Designing a Minibinder Against Mycoredoxin 1

Mycoredoxin 1 is a small redox protein from Actinomycetes. The site addressed here includes an exposed tryptophan, the neighbouring helix and nearby loops, and the binder is a helical miniprotein of 94 residues.

Target sequence: MSNEQHVTIYAADWCPFCQRLRKALDRTETPYALVDVEADEQASEWVKSVNNGDRIVPTVKYSDGTTATNPAASEVRRKLEELQG

Starting binder: GPEDEPPLVLSEEDRRFLDAFTAVLAAIDALEEGEGSPERLARAMRAIAEIAKNFDGRAFFDRVRRYHSSRMAAEAAEAFEEILREARRFLDEN

This is the structural model for those sequences.
Amino acid sequence: MSNEQHVTIYAADWCPFCQRLRKALDRTETPYALVDVEADEQASEWVKSVNNGDRIVPTVKYSDGTTATNPAASEVRRKLEELQG
Amino acid sequence: GPEDEPPLVLSEEDRRFLDAFTAVLAAIDALEEGEGSPERLARAMRAIAEIAKNFDGRAFFDRVRRYHSSRMAAEAAEAFEEILREARRFLDEN
């Protein structure tokens, strides 16, 4: 019955756009899990697979299997509301 | 082979640079959302200009681009150059 995780951000420490997204979501207390693509080869390959071979971060994976590449925080919040409802 | 480069490892200086750069981006976002202040942005811009005196931010993003070939790394380099230009202009006008 737990819906604890709807949003997973694939990120890298060198990427300021990843930190920008995280800070915006933290400001509104929007929940997410974080995956470091530099520390997880399988995650890195997955990110490439959904971005035409490019390792683009941030890339977000939602609990319904859809993804978003470098989304705005408002887009993530809107999608989360849909998934919670 | 030539593609056997070691993984990118971030030094403390790399991380301080990234923190300062991210703070500018966050201050811009806060202003756009009506929650920030020009004073916060000015402090963040002064901080990145100060770090840039002893840290080559362009070279950092060039290093990242070479290892990862990421379009986002190239976009970050362009954003950094613009922010640094604005920060230096601000300091010169004072």

All structures and outcomes here come from a computer model's assessment of the interface, not from measurement. At the start, the binder's helices 1, 3 and 4 surround the target's W14, P16 and F17, while acidic binder residues pair with the target's R20 and R27. Every replacement is in the binder, and each candidate is built from and compared with the best design so far, initially the starting binder.

What does M72->W in helix 4 do? Predicted binding is about unchanged, and it is not kept. Methionine lies against the target's F17 and I56; tryptophan meets target W14, C15 and F17 and hydrogen-bonds to the V57 backbone. Contacts lost elsewhere, including binder F60 on target W14, may offset these gains.

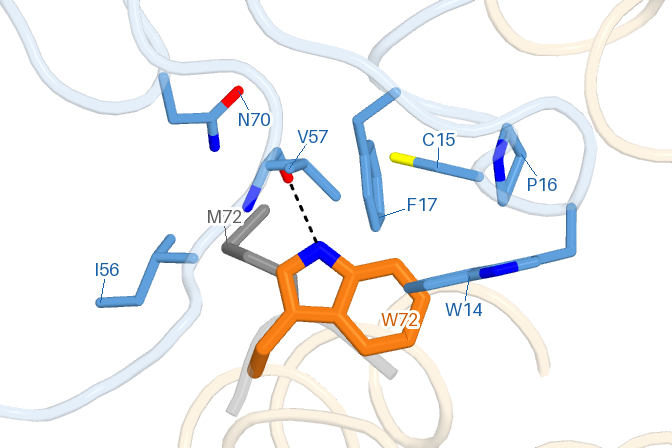
M72->W near target W14, F17 and V57, with the old side chain gray, the new one orange and target residues blue. In every panel, a dashed line is a polar contact in that particular model; the text goes by what most predictions agree on, which may be fewer bonds.

How does L18->Q in helix 1 fare? It is predicted to bind much more weakly. Leucine rests on the target's W14, whereas with glutamine the model cannot place the binder reliably. A polar amide is probably a poor substitute for hydrocarbon against that ring.

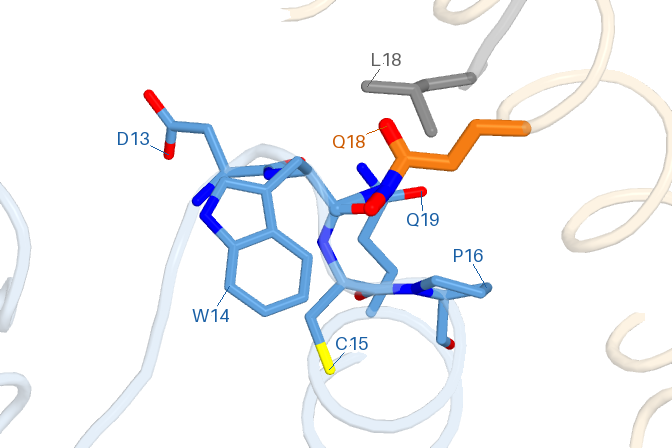
L18->Q near target W14 and P16.

What follows from D29->M + E75->D? The candidate scores below the best design so far. In helix 1, methionine still touches the target's R20 but cannot form aspartate's salt bridge. In helix 4, the shorter acid loses a marginal contact with target F17. The missing charge pair is a plausible cause, though it is not tested alone.

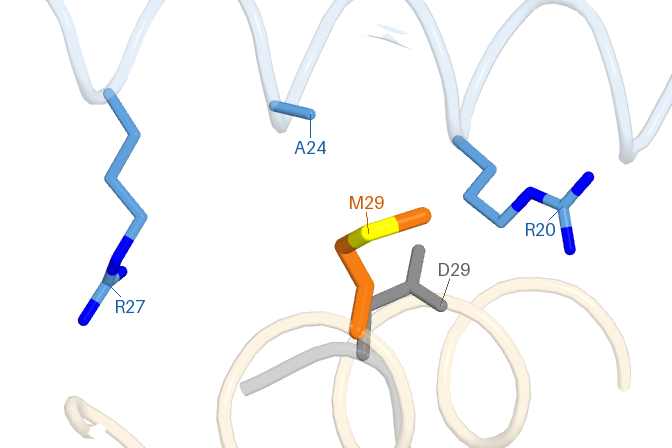
D29->M near target R20 and R27.

What about L10->V + T22->S? Weaker binding is predicted. The smaller loop residue at 10 keeps the target's W14 but no longer reaches D13. Serine in helix 1 gains a hydrogen bond to target Q19 and gives up K23, while binder H68 loses target R55. The new bond apparently does not repay these losses.

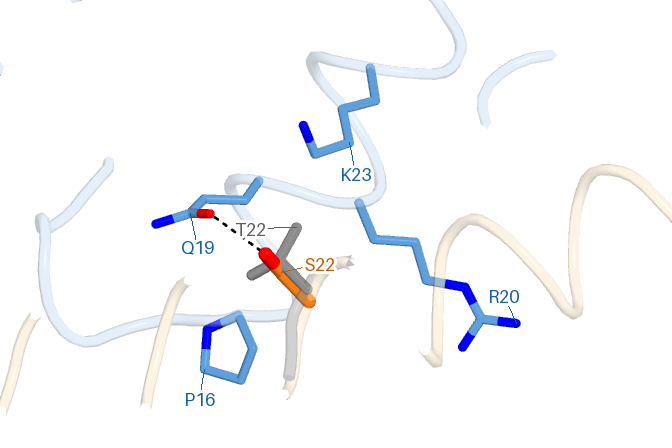
T22->S near target Q19 and K23.

How does D29->F + E33->Q in helix 1 compare? It scores far below the best design so far and yields no dependable model of the complex. The original acids form salt bridges with the target's R20 and R27. Neutralizing both probably leaves this basic surface poorly matched, although the bulk of phenylalanine could also matter.

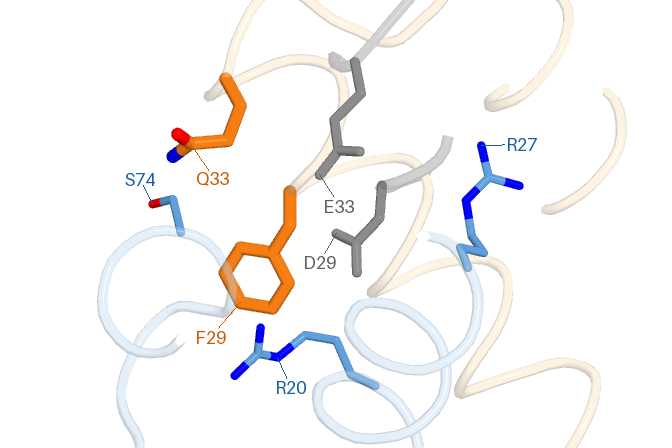
D29->F + E33->Q near target R20 and R27.

What is the effect of F61->M + A76->L? The pair is predicted to bind more weakly. Methionine in helix 3 loses phenylalanine's contact with the target's P16. Leucine in helix 4 adds target W14 to alanine's P16 and F17, but binder F60 leaves W14 and binder R15 loses its salt bridge to target D13. Either the missing ring or crowding at 76 could be responsible.

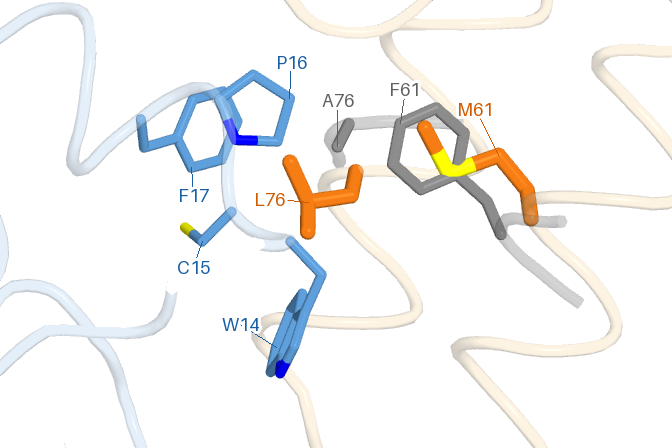
F61->M + A76->L near target W14, P16 and F17.

Where does L25->M + F61->W land? It scores below the best design so far, with no trustworthy placement on the target. L25 in helix 1 spans the target's P16, F17 and R20, and binder F61 also meets P16. Both replacements are hydrophobic, so shape may matter as much as greasiness here.

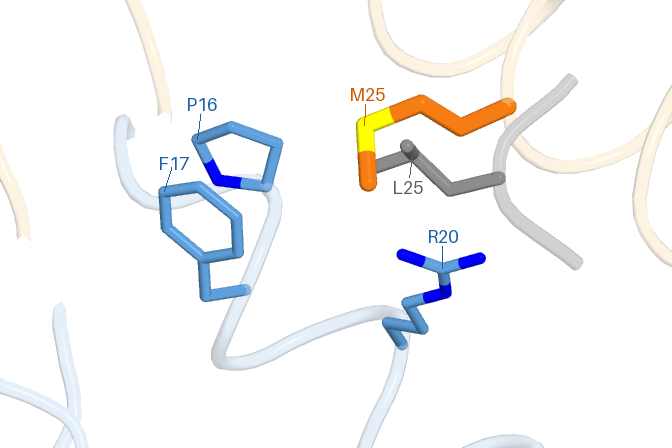
L25->M near target P16, F17 and R20.

What happens with A26->Y in helix 1? It is predicted to bind more tightly and becomes the best design so far. Alanine only grazes the target's K23, whereas tyrosine lies against K23 and A24 and hydrogen-bonds to R27. The ring seems to fill unused space while its hydroxyl finds a polar partner. The gain comes despite the loss of binder E33's salt bridge to target R27.

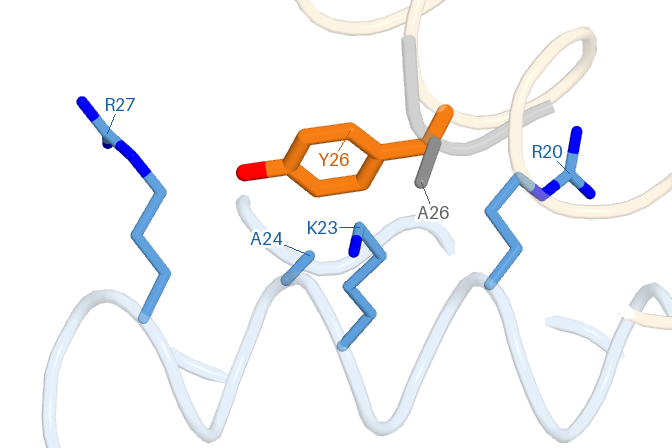
A26->Y near target K23, A24 and R27.

How does T22->I + A76->I perform? Predicted binding weakens. Position 22 trades the target's R20 for P16 while keeping Q19, and position 76 adds target C15 to P16 and F17. Binder Y26, however, slips off target A24. As with leucine, a larger residue at 76 reaches further without a better result, hinting that room there is limited.

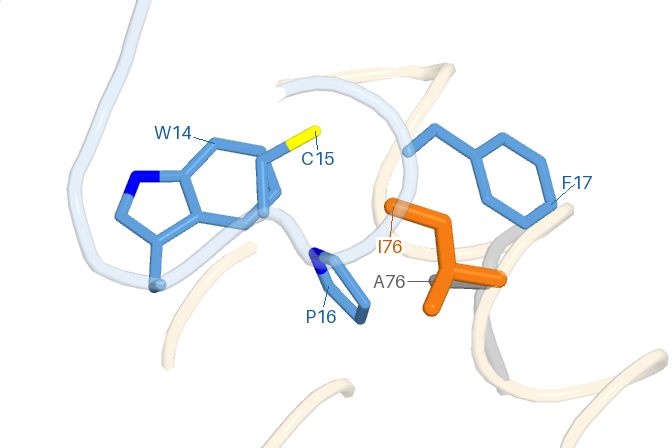
A76->I near target C15, P16 and F17.

What comes of L8->V + M72->S? The candidate scores above the best design so far and replaces it. Valine in the opening loop loses leucine's contact with the target's W14. Serine leaves target F17 and I56 for W14 and V57, hydrogen-bonding to the V57 backbone. Binder R71 gains a backbone hydrogen bond to target R55, and binder E75 settles on target F17.

Tryptophan also bonded to the target's V57 without a benefit, so that bond alone is an unlikely explanation. A small residue may let helix 4 sit closer, though a contribution from V8 cannot be excluded.

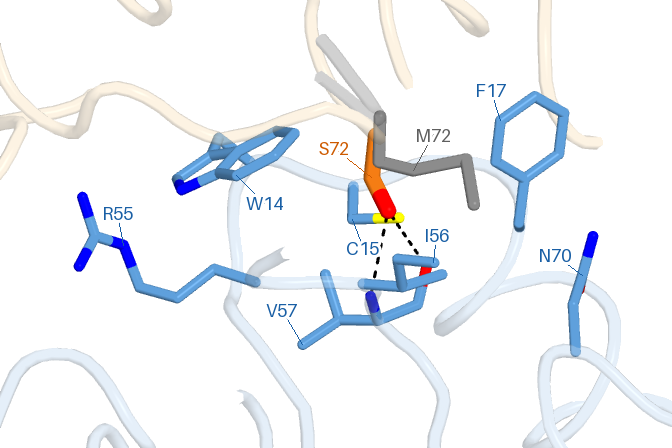
M72->S near target W14, R55 and V57.

What does F21->W + A73->P do? Much weaker binding is predicted, and no reliable complex emerges. F21 in helix 1 normally meets the target's P16, and A73 in helix 4 meets target W14. The larger ring may not fit, and proline, lacking a backbone NH, may disturb the helix.

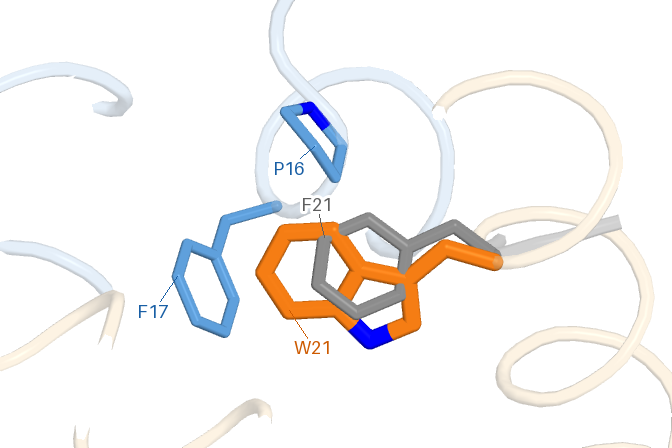
F21->W near target P16 and F17.

How does L25->I + F61->W fare? It scores far below the best design so far, with the binder's position left uncertain. Both original residues cover the target's P16. Isoleucine branches closer to the backbone than leucine and may fit badly, but W61 appears in both candidates pairing these positions and could be the cause.

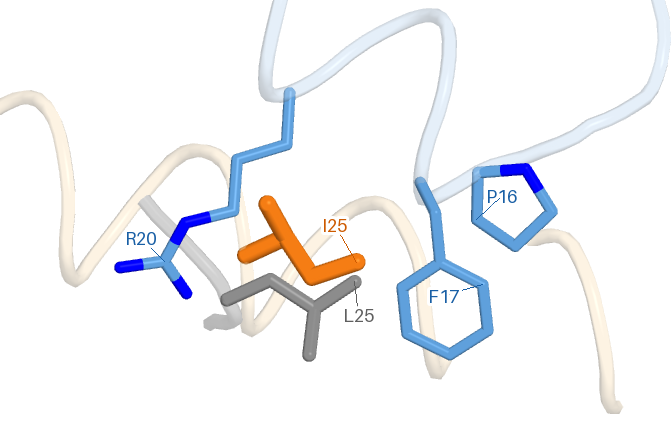
L25->I near target P16, F17 and R20.

What about D4->L + R71->S? Tighter binding is predicted, making this the best design so far. Aspartate in the opening loop has no lasting contact, whereas leucine reaches the target's A39, D40 and E41. In helix 4, serine gives up arginine's salt bridge to target D54 and its contacts with R55 and I56, but hydrogen-bonds to D54 through both side chain and backbone.

Binder V8 also gains a backbone hydrogen bond to target E38. Removing a negative charge near an acidic patch could help, as could the compact bonding at 71; this candidate cannot separate them.

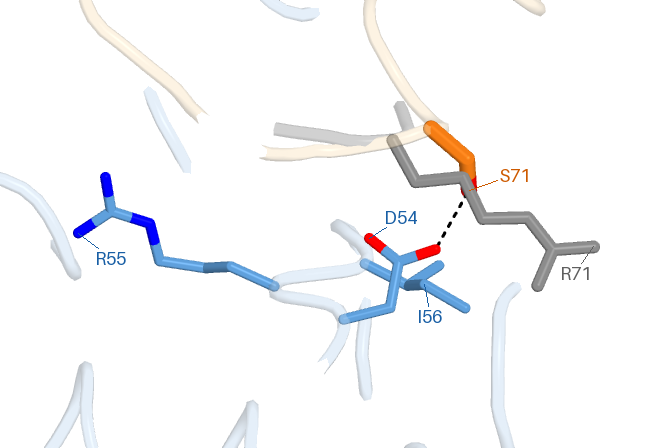
R71->S near target D54, R55 and I56.

What follows from P7->A + Y26->W? The pair is predicted to bind much more weakly. Alanine in the opening loop loses proline's contact with the target's E38. Tryptophan lies on target R20 and K23, giving up A24 and the hydrogen bond to R27. Tyrosine's shape and hydroxyl may be important, as may proline's stiffening of the loop.

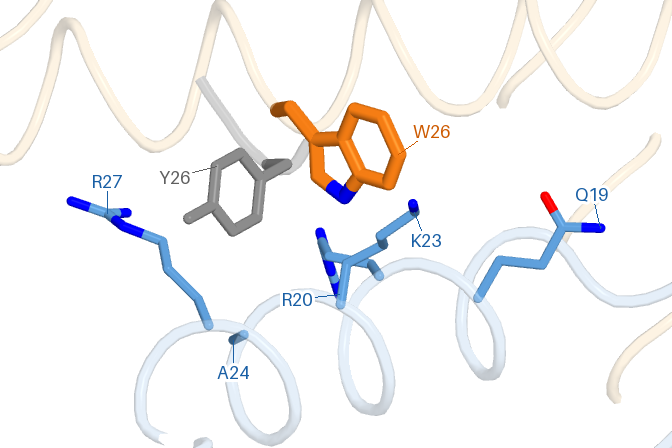
Y26->W near target R20, K23 and R27.

Where does L25->F + F61->L land? It scores far below the best design so far. Phenylalanine at 25 retains the target's P16, F17 and R20, but leucine at 61 loses P16. The binder shifts, and its Y26 leaves target A24. Swapping the two side chains preserves composition but apparently not the fit.

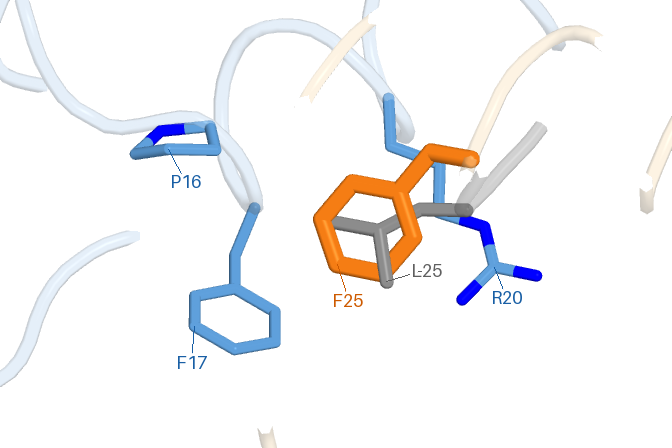
L25->F near target P16, F17 and R20.

What is the effect of L4->E + T22->S? The candidate scores about level with the best design so far and is not adopted. Glutamate loses leucine's contacts with the target's A39, D40 and E41. Serine hydrogen-bonds to target Q19 and trades R20 for P16 and K23, while binder D19 forms a salt bridge with target K23. Either these gains compensate, or L4 contributes little.

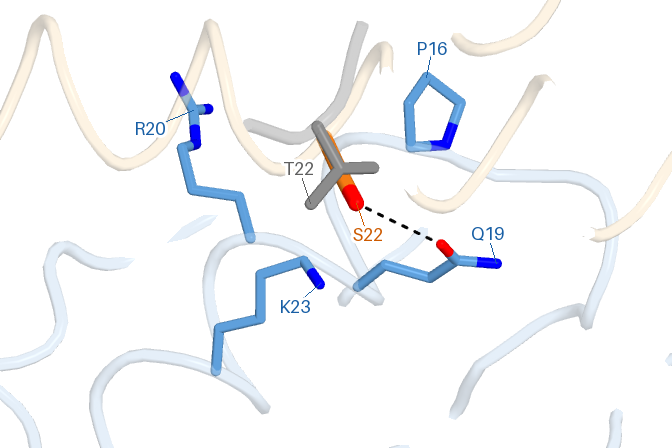
T22->S near target P16, Q19 and K23.

How does F21->K + L25->Q compare? Predicted binding is far weaker, and the model finds no convincing arrangement. The original side chains give helix 1 a nonpolar face against the target's P16 and, through L25, F17. Burying a charge and an amide there would probably be costly.

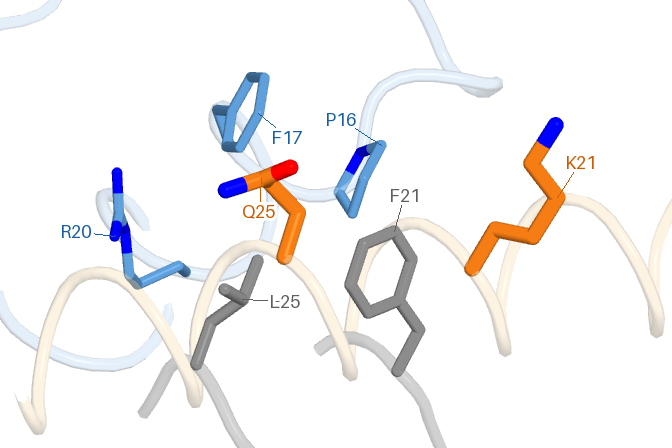
F21->K + L25->Q laid onto the earlier design's pose, near target P16, F17 and R20.

What happens with L4->P + L25->M? It scores far below the best design so far. Proline loses the target's A39 and D40 and only brushes E41. Methionine keeps leucine's target partners, yet binder H68 loses its hydrogen bonds to target E38 and R55. Since glutamate at 4 also gives up contacts without a net penalty, an altered loop shape or methionine's fit seems a likelier cause.

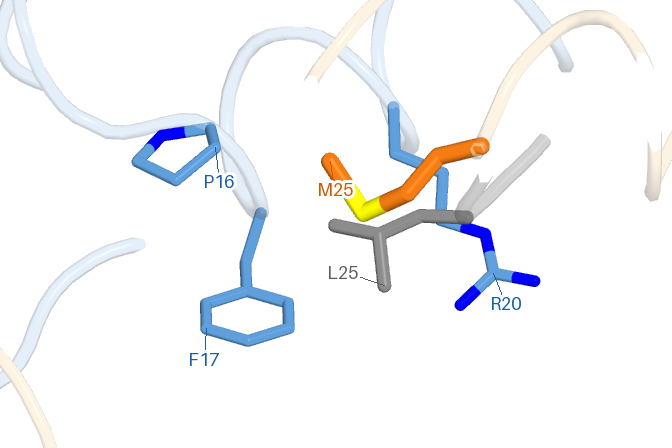
L25->M near target P16, F17 and R20.

The best design overall carries D4->L + L8->V + A26->Y + R71->S + M72->S. It is predicted to bind much more tightly than the starting binder, with a confidently modelled interface.

Final binder: GPELEPPVVLSEEDRRFLDAFTAVLYAIDALEEGEGSPERLARAMRAIAEIAKNFDGRAFFDRVRRYHSSSSAAEAAEAFEEILREARRFLDEN

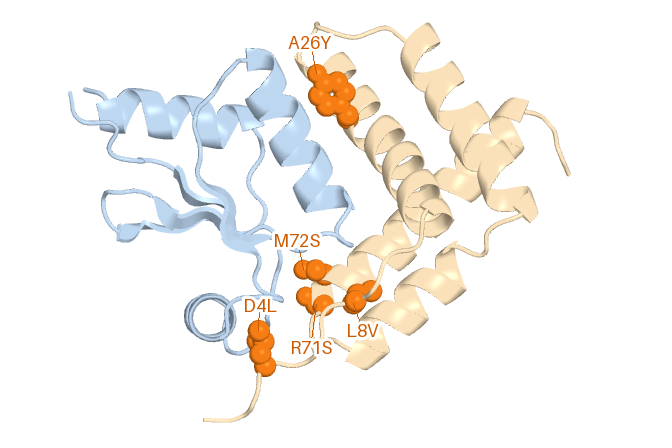
The final complex, with the target pale blue, the binder pale orange and side chains that differ from the start as orange spheres.

For this target, the predictions favor a closely fitted nonpolar centre. The binder's L10, L18, V64 and A73 surround the target's W14, while its F21, L25, F61 and A76 cover P16, with L25 and A76 also meeting F17. Every candidate altering 21, 25, 61 or 76 scores lower, though always with another replacement present, so the cautious choice is to keep both phenylalanines, the leucine and the small alanine.

Around that centre, the predictions favor tyrosine at binder position 26, the only gain traced to a single replacement, and acids such as D29 and E35 facing the target's R20 and R27. Serines at binder positions 71 and 72 appear suited to hydrogen bonding with target D54 and the V57 backbone, while binder H68 links target E38 and R55. Positions 4 and 22 seem more tolerant. The predictions argue against polar residues in the nonpolar centre, extra bulk around the target's P16, proline at binder position 73, and removing the acid that faces target R20.